The target is a response regulator from Pedobacter.

Target sequence: MKKILIIGTNEPIVKTIARLIEKNGQFIAETATNITEALQTCEQHALCLILIGAGINEADEQQFMQFLKTDYPNIPVIRHYGGGSGLLYAEIHQALGTLPQP

Starting minibinder sequence: SLSAEEEERLAEERDRRYFRSEAEGDARRIKALRAQGGEGRREAERRVRENEAALKLMVSEEMVRFYREMVRRV

Every structure and binding outcome here comes from computation rather than experiment.

## Trial 1: R29M, M58I

Adding R29M and M58I to the binder should make binding weaker. M29 gives up arginine's hydrogen bond to the target's G84 backbone, while I58 trades target F27 and H93 for I92. Either mutation could be responsible, and the starting sequence remains the working design.

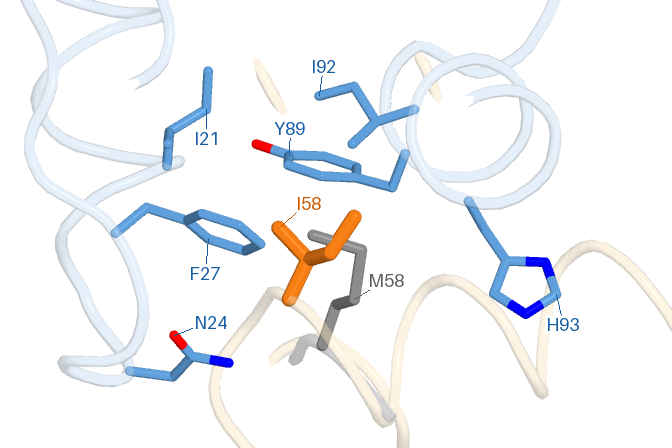
M58I near target F27, Y89, I92 and H93, with the old side chain gray, the new one orange and target residues blue. Dashes in these pictures mark polar contacts in a single prediction; a bond that most other predictions lack is treated as absent in the text.

## Trial 2: N51F

When it comes to N51F, predicted binding gets worse. In binder helix 2, asparagine rests against target L87, whereas phenylalanine lies against Y89 and A90. Salt bridges to target R19 and K23 also disappear, suggesting that the ring disturbs the wider fit.

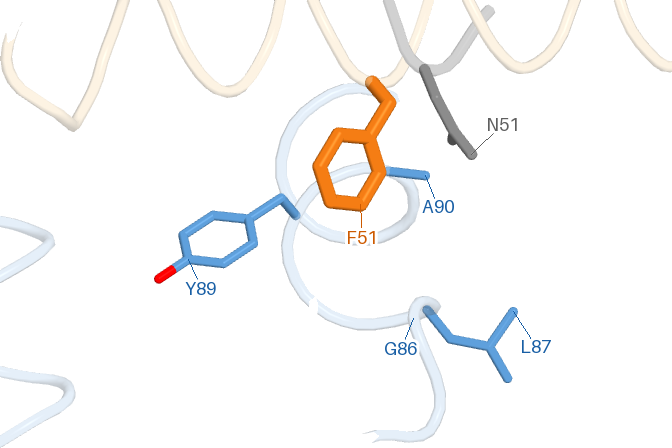
N51F beside target L87, Y89 and A90.

## Trial 3: E8V, E12K, L57I

For the E8V, E12K and L57I variant, the predicted strength of binding shrinks sharply. No reliable placement emerges, so the new contacts are unknown. E8V removes a salt bridge to target R19, E12K brings positive charge near that arginine, and L57I reshapes a side chain touching target H93. Any of these may contribute.

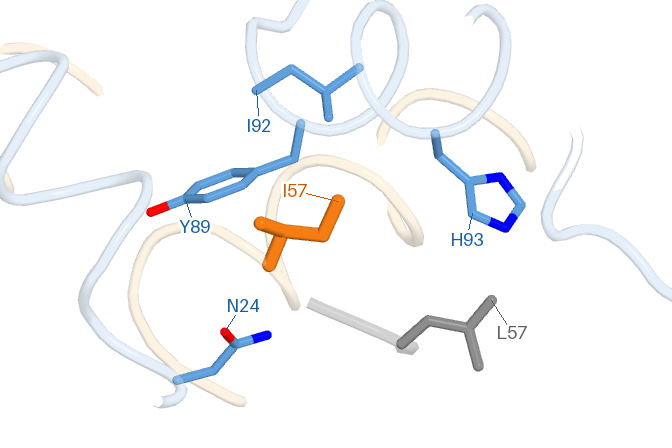
L57I overlaid on the earlier design's pose, near target N24, Y89 and H93.

## Trial 4: Y18L

For Y18L, the model expects binding to fall steeply. From binder helix 1, tyrosine covers target T16, I17 and L20 and hydrogen-bonds to H80. With leucine, the binder cannot be placed with confidence, perhaps because this largely nonpolar patch needs a broad ring.

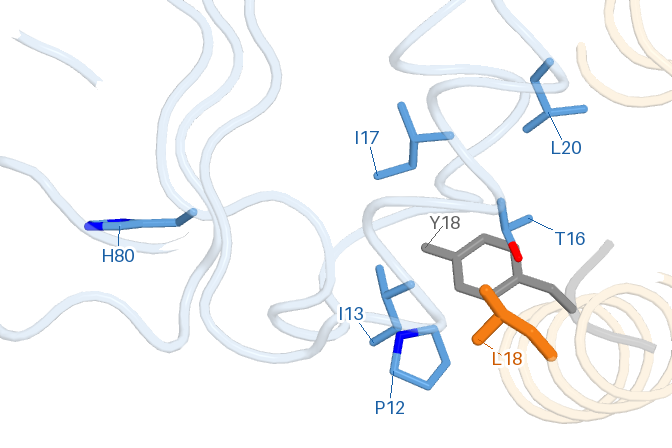
Y18L among target T16, I17, L20 and H80.

## Trial 5: D15E, E50V

Adding D15E and E50V should make binding tighter. E15 keeps aspartate's salt bridges to target R19 and K23 and its contact with L20, possibly reaching them more comfortably. V50 grazes target Q94 and L99, where glutamate has no steady partner. Neither mutation can take sole credit, and both enter the working design.

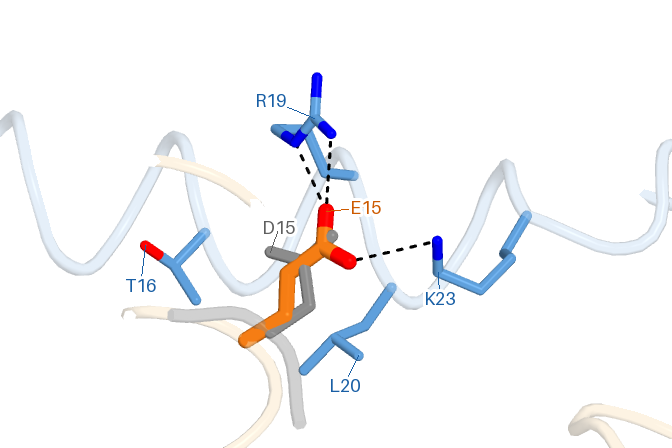
D15E facing target R19, L20 and K23.

## Trial 6: A53E

With A53E, predicted binding stays about where it was. Alanine only brushes target L99, and glutamate does little more at L99 and P100, as befits a peripheral site. Binder L57 and M58 lose backbone hydrogen bonds at no clear cost. The mutation is not kept.

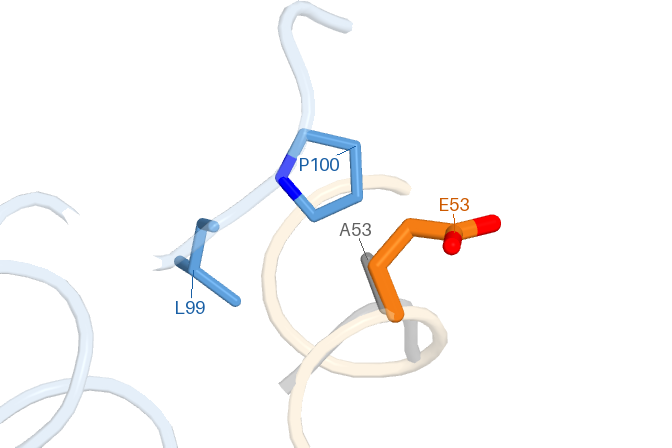
A53E near target L99 and P100.

## Trial 7: N51W

For the N51W variant, the computed strength of binding shrinks greatly. Tryptophan leaves target L87 for G86 and Y89, hydrogen-bonding to the G86 backbone, while binder Y18 and E22 lose their bonds to target H80. As with phenylalanine, a bulky ring here seems to unsettle contacts elsewhere.

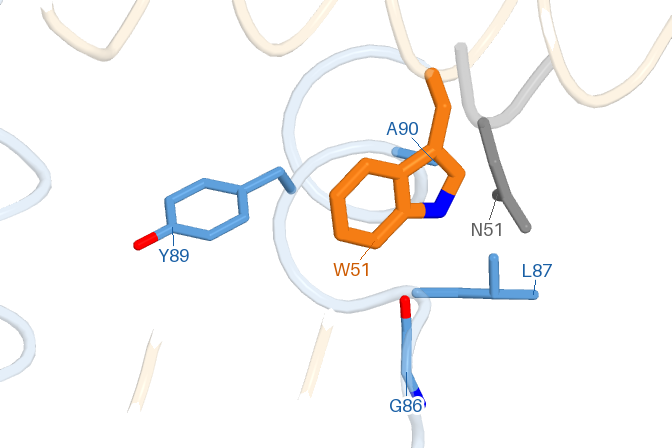
N51W beside target G86, L87 and Y89.

## Trial 8: A11E

For A11E, the model expects binding to hold roughly steady. Glutamate retains alanine's contact with target R19 and adds a salt bridge to target K15. Surface ion pairs often gain little over contact with water, which may apply here. The working design keeps A11.

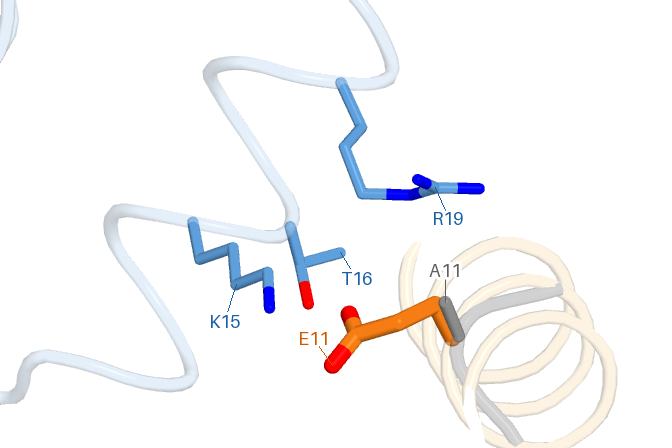
A11E near target K15 and R19.

## Trial 9: E15N

Introducing E15N should make binding much weaker. Asparagine still touches target R19 and L20 but cannot form glutamate's salt bridges to R19 and K23. Since aspartate also makes those bridges, the missing negative charge is the likely cause.

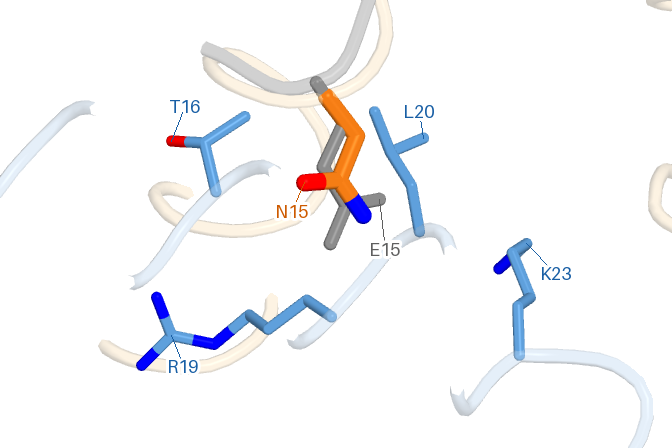
E15N facing target R19, L20 and K23.

## Trial 10: E8F, E15K

Now, when it comes to E8F and E15K, predicted binding gets far worse. Both mutations remove acidic partners of target R19, and no dependable bound structure results. Lysine probably also repels target R19 and K23, though its share of the loss is not isolated.

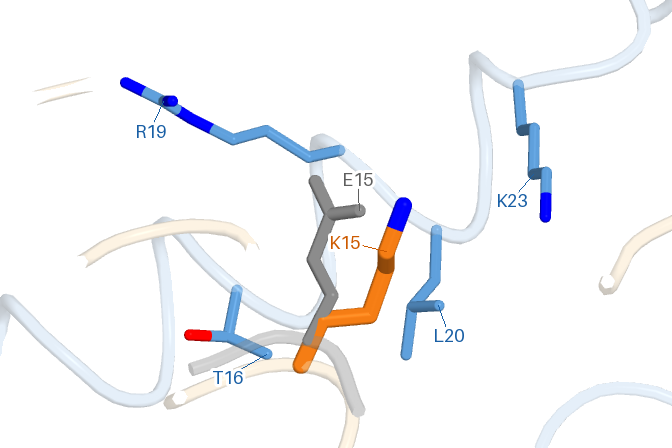
E15K beside target R19 and K23.

## Trial 11: Y18F

For the Y18F variant, the modelled strength of binding persists. Phenylalanine cannot hydrogen-bond to target H80, but it still covers T16, I17 and L20 and also meets L88. Set beside Y18L, this suggests that the ring matters more than the hydroxyl. The working design retains tyrosine.

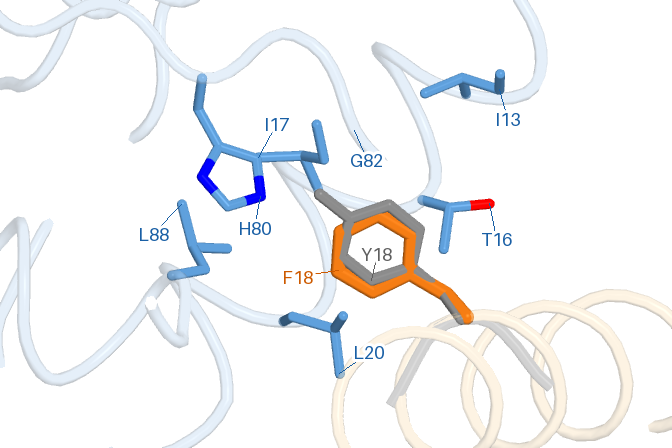
Y18F among target T16, I17, L20, H80 and L88.

## Trial 12: L57Y

For L57Y, the model expects binding to rise. At the end of binder helix 2, leucine's side chain leans on target H93. Tyrosine also reaches target Q26, Y89 and P100 and hydrogen-bonds to the T98 backbone, while binder V59 settles against target K23 and N24. This wider coverage apparently outweighs the contacts lost by binder L55, and Y57 joins the working design.

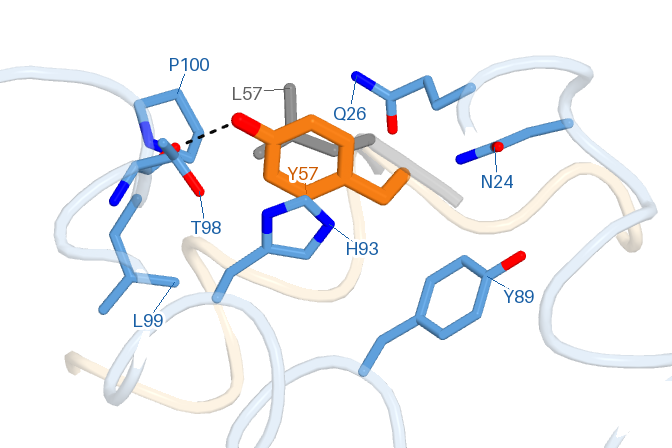
L57Y among target Q26, Y89, H93, T98 and P100.

## Trial 13: E8K, R29F, Y67E

Adding E8K, R29F and Y67E should make binding far weaker. K8 loses the salt bridge to target R19, and F29 exchanges a hydrogen bond to target G84 for contact with L87. In binder helix 3, E67 hardly reaches that leucine, which tyrosine rests against. The whole binder shifts, so the cause cannot be pinned on one mutation.

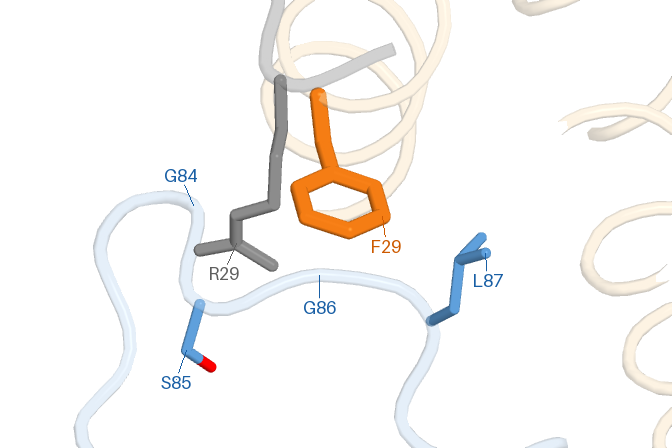
R29F along the target loop from G84 to L87.

## Trial 14: Y18W, Y57H

With Y18W and Y57H, predicted binding gets much worse. W18 reaches target L88 and Y89 but forfeits the bond to H80. H57 keeps only its backbone hydrogen bond to target N24. Lost tyrosine contacts at 57, crowding at 18, or both could account for the drop.

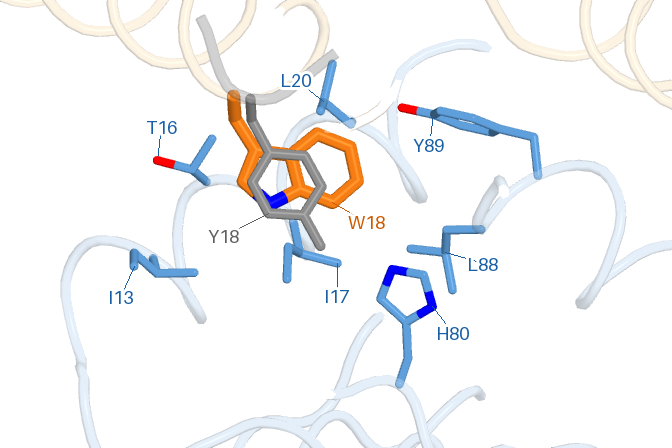
Y18W among target I17, L20, H80, L88 and Y89.

## Trial 15: E22Y, A54E, Y57V

For the E22Y, A54E and Y57V variant, the expected strength of binding shrinks severely, and the binder's placement is uncertain. In the working design, E22 hydrogen-bonds to target H80 and the L88 backbone, and A54 sits against target Y89 and A90. Bulk at 22, charge at 54 and the missing ring at 57 are all plausible causes.

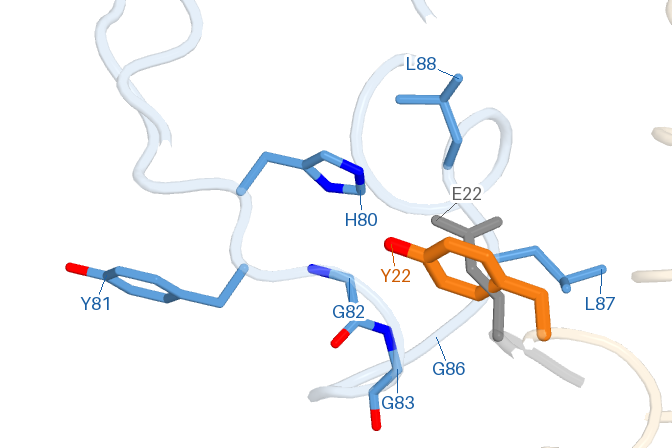
E22Y near target H80, L87 and L88.

## Trial 16: A11N, E15D, Y18M

For A11N, E15D and Y18M, the model expects binding to fall a long way. N11 gains a hydrogen bond to target R19, but the shorter D15 no longer bridges to target K23. M18 still meets the target's nonpolar patch, without a ring or a bond to H80. Their separate effects are unresolved.

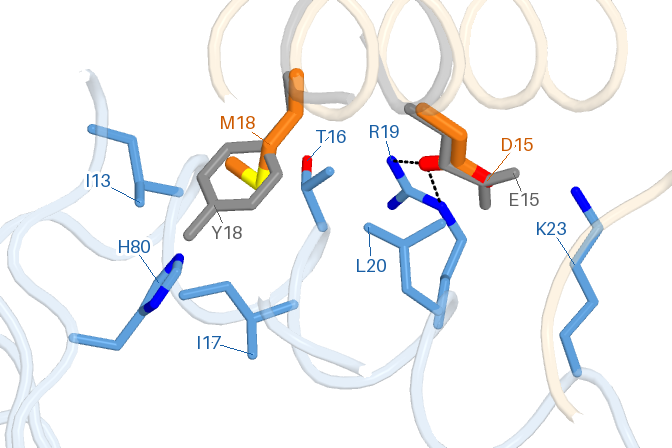
Y18M and E15D near target I17, R19, L20, K23 and H80.

## Trial 17: S21A, E22Q

Adding S21A and E22Q should make binding much weaker. A21 loses only serine's glancing contact with target G83. Q22 still bonds to target H80, but its hydrogen bond to the target backbone moves from L88 to G86. This hints that the carboxylate matters, although S21A may contribute.

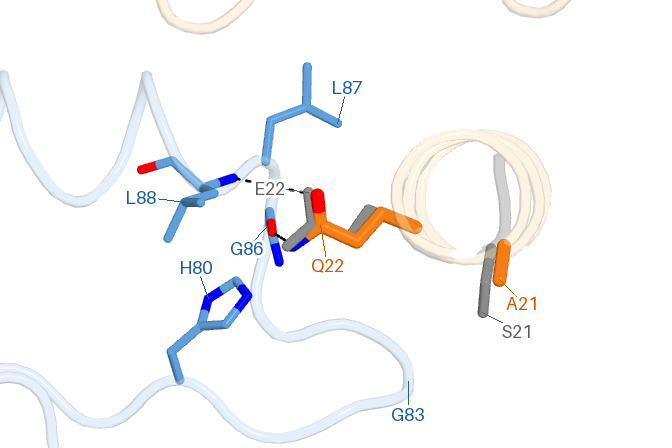
E22Q and S21A near target H80, G83, G86 and L88.

## Trial 18: A11E, R14L, A53E

When it comes to A11E, R14L and A53E, predicted binding gets better. E11 touches target R19 as alanine does, L14 skims target T16 and R19, and E53 makes less contact than alanine with target L99 and P100. The contacts do not explain the gain. A11E and A53E each change little in an earlier design, but R14L is never tested alone. All three enter the working design.

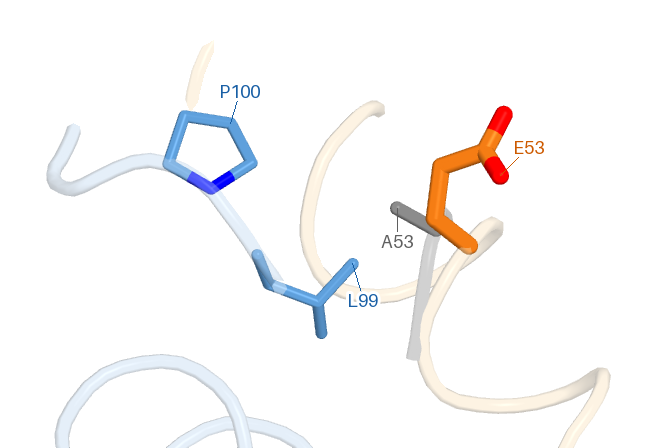
A53E beside target L99 and P100.

## The resulting design

The best design overall carries A11E, R14L, D15E, E50V, A53E and L57Y. It is predicted to bind far better than the start, with a confidently modelled interface.

Final sequence: SLSAEEEERLEEELERRYFRSEAEGDARRIKALRAQGGEGRREAERRVRVNEEALKYMVSEEMVRFYREMVRRV

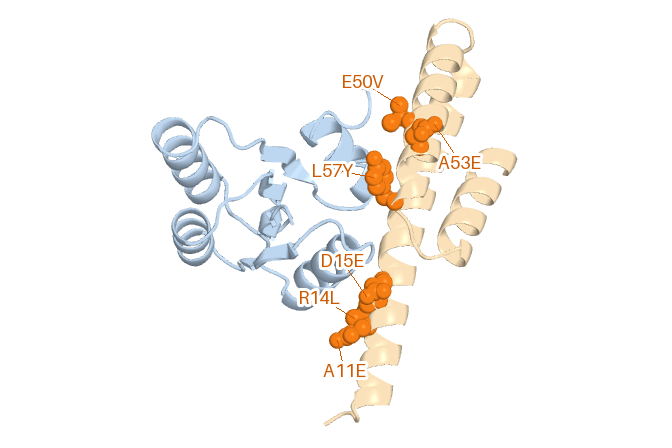
The final complex, with the target pale blue, the binder pale orange and side chains that differ from the start as orange spheres.

## What the target wants

On binder helix 1, the predictions favor an acid at 15, probably glutamate, to pair with target R19 and K23. They favor tyrosine or phenylalanine at 18 to cover target T16, I17 and L20, and probably glutamate at 22 to bond with target H80 and the L88 backbone.

On helix 2, they favor tyrosine at 57, spread across target Q26, Y89 and H93, and a compact asparagine at 51 against target L87. Binder A54 and Y67 also line the interface and seem worth keeping, though neither is tested alone.

The predictions argue against neutralizing binder position 15, putting leucine at 18 or placing large rings at 51. On the weaker evidence of combined mutations, they also disfavor positive charge facing target R19 and K23.